Interviewer: The target is adenosylcobinamide kinase from Salipaludibacillus: MIVFISGGARSGKSRFAEAMTCDCYDESRRQGSGGKLIYVATARHTDLEMTERINRHRHERDEAWQTVEEPLDLLATVMTAGDGDVILIDCLTVWLNNRLFASNWNGENALLHELSEIMSQVDMKKLQLIFVSNDVNEGIPVDNELVTSYIATLERVHRFVVSQADHVYQVVAGIPIQWKGEGT

The starting nanobody, numbered sequentially, is: QVQLVESGGGSVQAGGSLRLSCAASGVTVGFSSMGWFRQAPGKQREFVAAISFILEKTYYADSVKGRFTITRDNAKNTMYLQMDSLKPEDTAVYYCNARGYYDDSGVTDYWGQGTQVTVSS

Computed backbone of the complex, before any changes:
């Protein structure tokens, strides 16, 4: 299962994504999955607030978050996942920034190919993959070619992930709005 | 402060029915899910039923499928567990649980104090 969650800065998207991921993990466990609960941080400096919040989960649900710092190679991280793992990727915005400015940047098409391979792993391993990203085009005109190229690439990445997602949410002022998918 | 209060527990004969209620008070936060767990004396707490508001799904333990029904009254911030065809093995303390995610401490699990259910043969 693939979920895409977007929102602006301080929208509450990370808290919603954490809750969604926990609910997915609970469902997976109740269905007899032995999968793990994984937080993937794409920032080169892990968000200490989010990491501390994740580490406080310890109740009767036996939630044992594993934290992975992976700023560049999301495909390798997903390739090492076990069957039925529930994975929160925080976030695509920072990941794309890291990839775009890496010395081994190999173009947008290579990036989309990697995302396509990640989606194959979701199906093969019965993964639950939750992506967090920022809203595209939130109001500021940009007159810098590099920033414009980043925004265009991020928009393509978002379109691809949304096309593959079973559920799509936008979090606005703490309120989640579902744009794709209906729970059953 | 969020508080969960269970009610509707009691004693019934095997084959009878009970309806548990879980009322949330102090709610300025959104819940992602609510559920019921139970614990018999000398046993570990076990999952009974849950509703995920985010996933819009209900879940049941295999031991209660077809006999128990979880529902929500959105207007009253109350969750219900309808328990039909009760068996002696359903005897336990039933705990309400809710997961909140809007408070400043992040994702938080809330627990009620429990209500006793006793099913006699």
């Amino acid at each position: 299962m693939i979920v895409f969650i977007s929102g602006g800065a301080r929208s509450g998207k990370s808290r919603f994504a954490e809750a969604m991921t926990c609910d997915c993990y609970d469902e997976s466990r109740r269905q007899g999955s032995g999968g793990k609960l994984i937080y993937v941080a794409t920032a080169r400096h892990t968000d200490l607030e989010m990491t501390e919040r994740i580490n406080r989960h310890r109740h009767e649900r036996d939630e044992a978050w594993q934290t992975v710092e992976e700023p560049l190679d999301l495909l390798a991280t997903v390739m090492t996942a076990g069957d039925g793992d529930v994975i929160l990727i925080d976030c695509l915005t920072v990941w794309l920034n890291n990839r775009l400015f890496a010395s081994n940047w190999n173009g947008e098409n290579a990036l989309l190919h990697e995302l396509s391979e990640i989606m194959s792993q979701v199906d093969m391993k019965k993964l639950q993959l939750i992506f967090v990203s920022n809203d595209v085009n939130e109001g500021i005109p940009v007159d810098n070619e590099l920033v414009t190229s980043y925004i265009a690439t991020l928009e393509r990445v978002h379109r691809f992930v949304v096309s593959q997602a079973d559920h799509v949410y936008q979090v606005v002022a703490g309120i989640p709005i579902q744009w794709k998918g209906e729970g059953t | 402060q969020v508080q969960l209060v269970e009610s509707g527990g009691g004693s019934v004969q095997a084959g009878g029915s009970l309806r548990l209620s879980c009322a949330a008070s102090g709610v300025t936060v959104g819940f992602s899910s609510m559920g019921w767990f139970r614990q018999a004396p000398g046993k570990q707490r076990e999952f009974v039923a849950a509703i995920s508001f985010i996933l819009e799904k209900t879940y049941y333990a295999d031991s209660v499928k077809g006999r128990f029904t979880i529902t929500r009254d959105n207007a009253k911030n109350t969750m219900y567990l309808q328990m039909d065809s009760l068996k002696p093995e359903d005897t336990a303390v039933y705990y309400c649980n809710a997961r909140g995610y809007y408070d400043d401490s992040g994702v938080t699990d809330y627990w009620g104090q429990g209500t006793q259910v006793t099913v006699s043969s």

Designer: Every structure and binding outcome here is a computed prediction, not a measurement.

Interviewer: Is S105->T + G106->P, in the binder's CDR3, favourable or unfavourable?

Designer: Strongly favourable, by prediction, so this becomes the parent sequence. Both old residues only graze the target. T105 makes a backbone hydrogen bond to target R15, while P106 brushes R15 and E60. Binder N97 loses its hydrogen bond to target R61, and binder R99 leaves both E63 and the like-charged R61. Proline may stiffen the loop, but this design cannot separate the replacements.

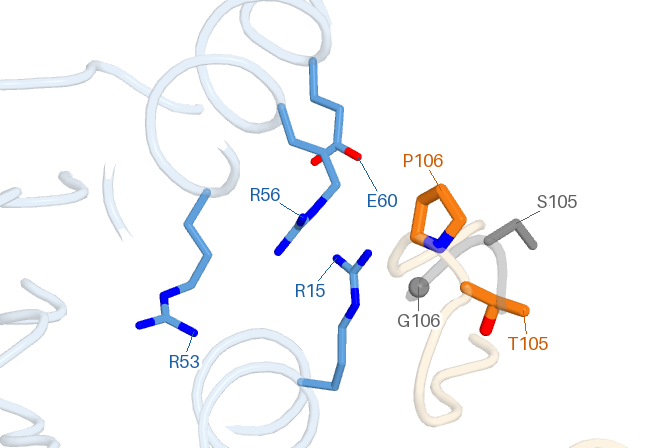
S105->T + G106->P beside target R15, R53, R56 and E60, with old side chains gray, new ones orange and target residues blue. Each close-up shows one of several predicted models, with close polar atoms joined by dashes; some don't hold up in repeat predictions, and the text doesn't count them.

Interviewer: Which binds more tightly, Y101->R + P106->L or the parent sequence?

Designer: The parent sequence, by a wide predicted margin. The variant has no reliable placement. Binder Y101 lies against target R15, F16 and A19, where arginine would remove an aromatic ring and bring positive charge near R15. Losing proline could matter too.

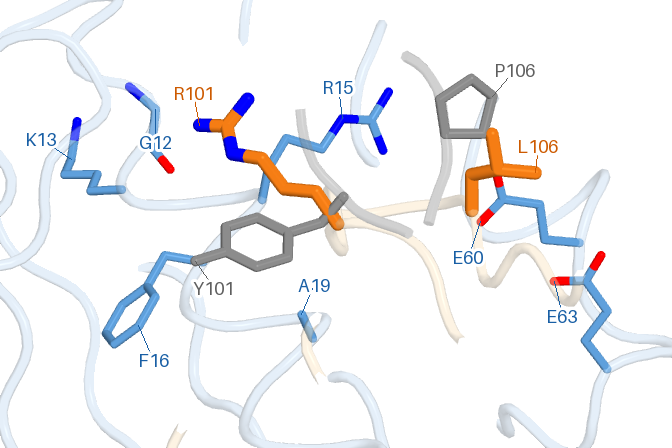
Y101->R + P106->L, overlaid on the earlier pose, near target R15, F16, A19 and E60.

Interviewer: What does S32->Y + A50->V do to affinity?

Designer: It sharply reduces predicted affinity, leaving the pose uncertain. In the parent sequence, S32 in CDR1 hydrogen-bonds to target D23, and A50 in CDR2 skims R30. Both replacements add bulk, and either might be responsible.

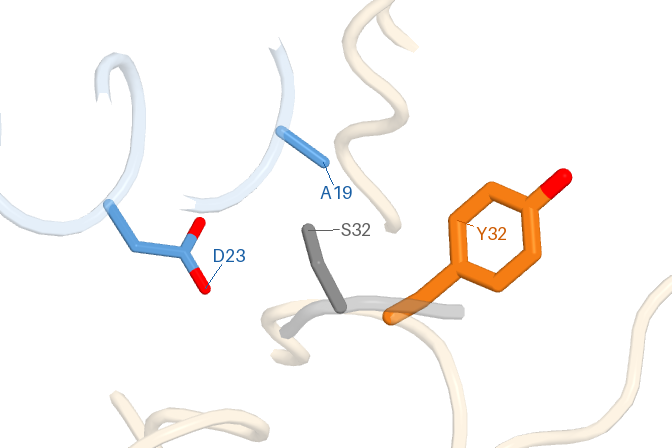
S32->Y, overlaid on the earlier pose, near target A19 and D23.

Interviewer: Where does S33->H stand relative to the parent sequence?

Designer: Far behind in predicted binding, with no dependable pose. S33, also in CDR1, hydrogen-bonds to the same target D23. Histidine can donate a hydrogen bond, but its ring may not fit where a small hydroxyl does.

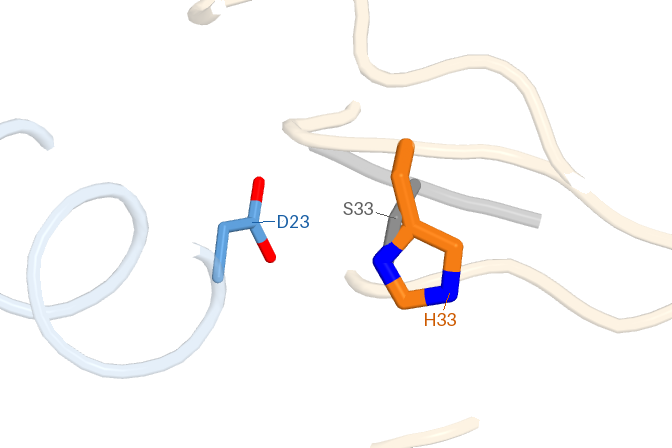
S33->H beside target D23.

Interviewer: Should I worry that S32->N might wreck binding?

Designer: Yes, binding is predicted to worsen greatly, and the placement becomes unreliable. Asparagine is polar too, so I infer that the bond to target D23 depends on serine's size and geometry.

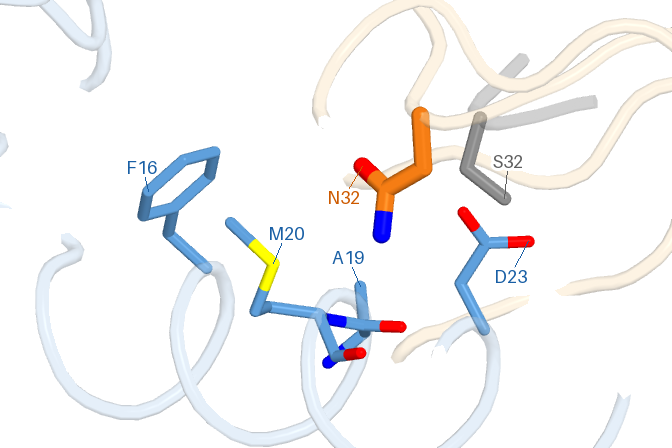
S32->N among target F16, A19, M20 and D23.

Interviewer: Does L55->F + Y101->F leave binding better or worse?

Designer: Much worse, as modelled, with no convincing pose. L55 in CDR2 rests against target D23 and C24, where a rigid ring might crowd the helix. F101 retains the ring that meets F16 but lacks the hydroxyl. I cannot assign the loss to either alone.

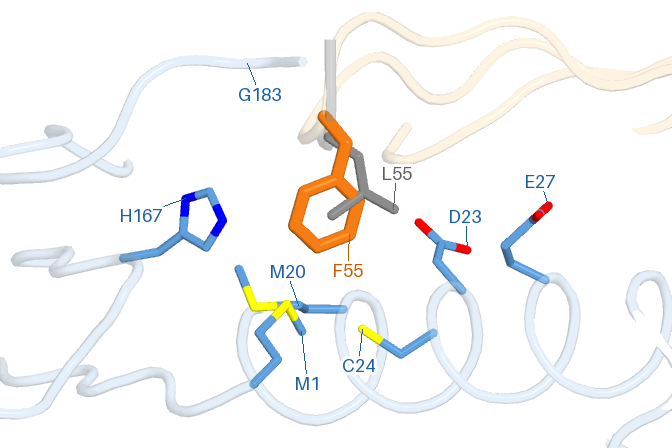
L55->F near target M20, D23, C24 and E27.

Interviewer: Is P106->T favourable or unfavourable?

Designer: The prediction is strongly unfavourable, with no settled pose. P106 only brushes target R15 and E60, so contacts explain little. Proline restricts the backbone, and may hold CDR3 in a shape that threonine does not.

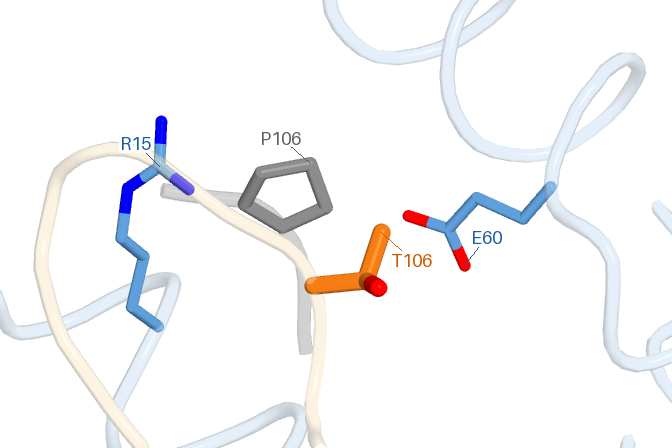
P106->T near target R15 and E60.

Interviewer: Between S33->N and the parent sequence, which binds more tightly?

Designer: The parent sequence is plainly ahead in the prediction. N33 keeps the hydrogen bond to target D23, packs against it and adds a bond to R61. Binder N97 and R99 regain their starting contacts with R61 and E63, including the like-charge pairing. However, binder S32 loses D23 and V107 loses A19. The larger side chain seems to gain contacts at its neighbours' expense.

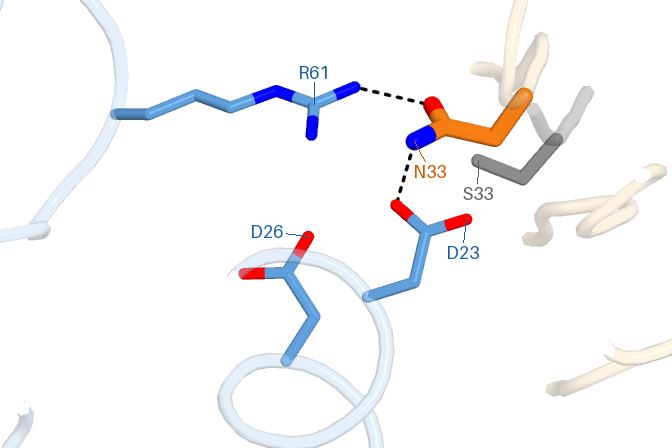
S33->N with target D23, D26 and R61.

Interviewer: How does T105->S affect affinity?

Designer: It leaves predicted affinity about the same, and the parent sequence keeps T105. Both residues bond to target R15 through the backbone, which needs no methyl group. Since this restores the original serine, it points to G106->P as the source of the earlier gain.

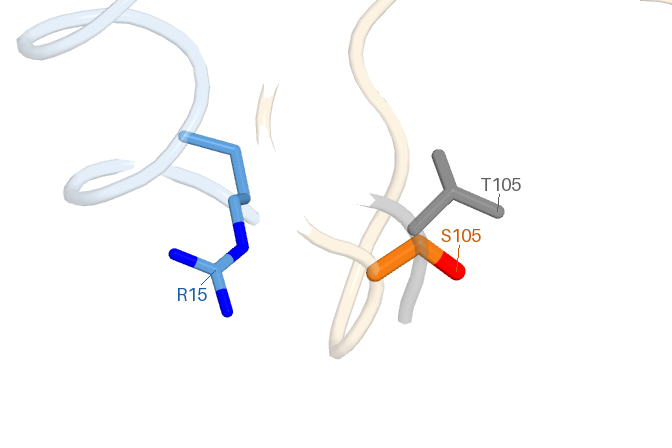
T105->S beside target R15.

Interviewer: Where does D103->V stand against the parent sequence?

Designer: Ahead in predicted binding, and it is carried forward. D103, in CDR3, makes only glancing contact with target R10, G12 and R15, whereas valine packs against G12. A nonpolar group probably settles against this loop more easily than a carboxylate that must shed water. Binder D109 also gains a salt bridge to target R61, though binder R99 approaches that positive charge again.

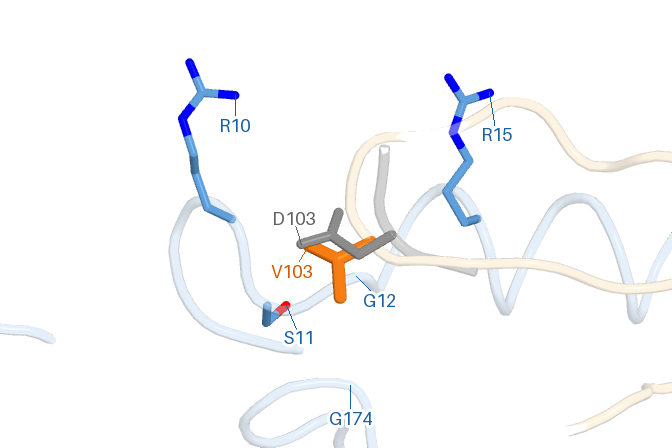
D103->V near target R10, S11, G12 and R15.

Interviewer: I'm worried R99->V might wreck binding. Should I be?

Designer: Yes, the predicted loss is large, and no trustworthy pose remains. R99, in CDR3, packs against target C22 and forms salt bridges with D23 and D26. Valine has neither the reach nor the charge, which apparently outweighs any relief from repulsion by R61.

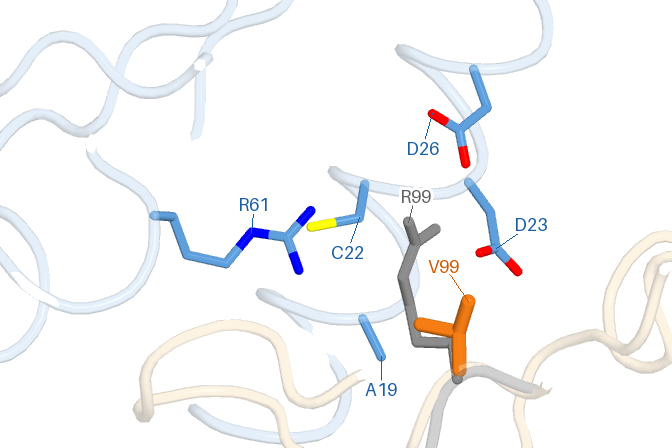
R99->V, overlaid on the earlier pose, near target C22, D23, D26 and R61.

Interviewer: Is binding better or worse with S32->D?

Designer: Far worse, by prediction, with an uncertain pose. Serine donates a hydrogen bond to target D23, while aspartate would put one negative charge beside another. Neutral asparagine also fares badly, so losing the small hydroxyl may be enough.

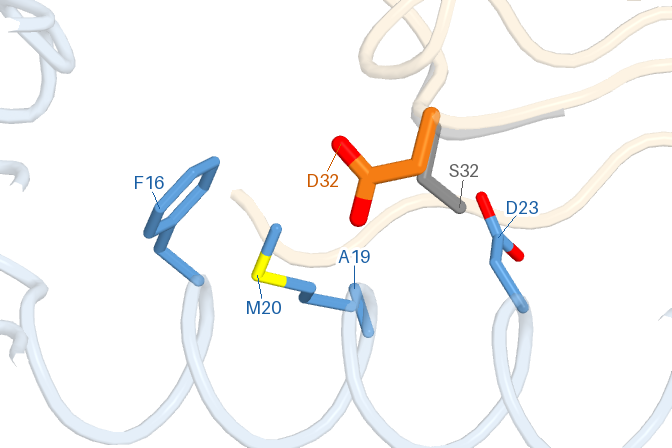
S32->D, overlaid on the earlier pose, among target F16, A19, M20 and D23.

Interviewer: Is S52->A favourable or unfavourable?

Designer: Very unfavourable for predicted binding. S52, in CDR2, hydrogen-bonds to target D23, but alanine makes no lasting contact. Binder I54 moves from target A19 to Y169, and binder S32 settles against A19. Binder L55 loses D23, and K57 loses its salt bridge to E27. That one hydroxyl appears to keep CDR2 aligned on the helix.

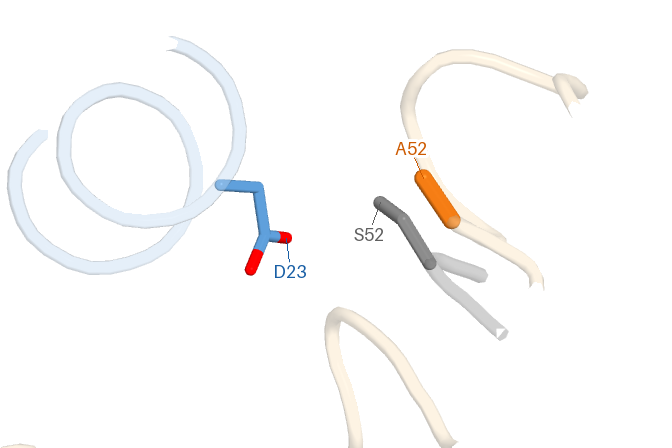
S52->A beside target D23.

Interviewer: Which binds more tightly, Y102->G or the parent sequence?

Designer: The Y102->G variant is predicted to, and it becomes the parent sequence. Tyrosine and glycine both make only marginal contact with target R15, so the contacts don't explain the gain. Glycine may let CDR3 turn more easily.

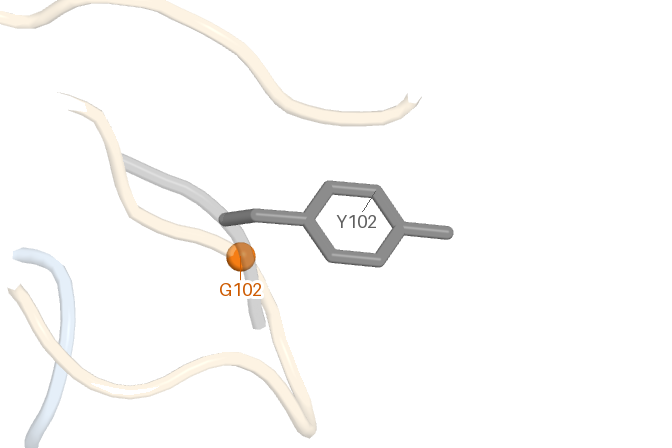
Y102->G in the binder.

Interviewer: What does S32->N + P106->M do to affinity?

Designer: Predicted affinity drops steeply, and the pose is unreliable. This removes serine's bond to target D23 and the proline, which now packs against R53. S32->N is already damaging alone, so methionine's own effect is unknown.

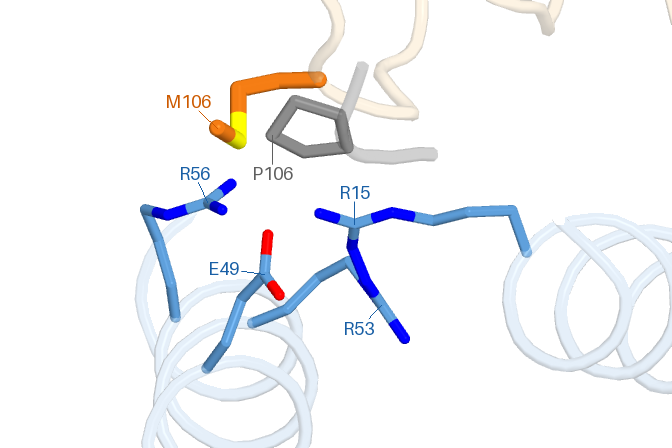
P106->M, overlaid on the earlier pose, near target R15, E49, R53 and R56.

Interviewer: Which design is best overall?

Designer: The one carrying Y102->G + D103->V + S105->T + G106->P. It has a confidently modelled interface and far better predicted binding than the start: QVQLVESGGGSVQAGGSLRLSCAASGVTVGFSSMGWFRQAPGKQREFVAAISFILEKTYYADSVKGRFTITRDNAKNTMYLQMDSLKPEDTAVYYCNARGYGVDTPVTDYWGQGTQVTVSS

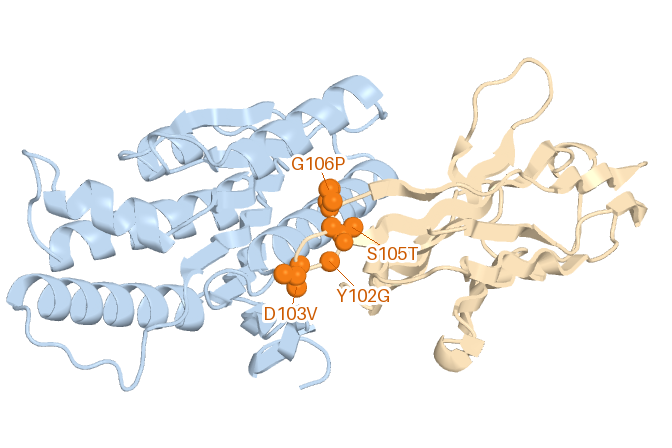
The final complex, with the target pale blue, the binder pale orange and changed side chains as orange spheres.

Interviewer: What does this target want from a binder?

Designer: The predictions favour small hydrogen-bond donors and positive charge along the acidic part of its helix. Binder S32 and S52 bond to target D23, binder R99 pairs with D23 and D26, and binder K57 and Y59 engage E27. Serine is also preferred at binder position 33, although its bond to D23 is absent from the final model.

Nonpolar packing surrounds these bonds. Binder I54, L55, Y101 and V107 cover the helix between target R15 and C24, and binder F47 meets R30, though none is varied alone. In CDR3, the predictions favour glycine at 102, valine at 103 against target S11 and G12, and proline at 106, with serine or threonine at 105. They argue against enlarging binder residues 32 or 33, adding negative charge near target D23, or giving up the binder's S52 hydroxyl, R99 or P106.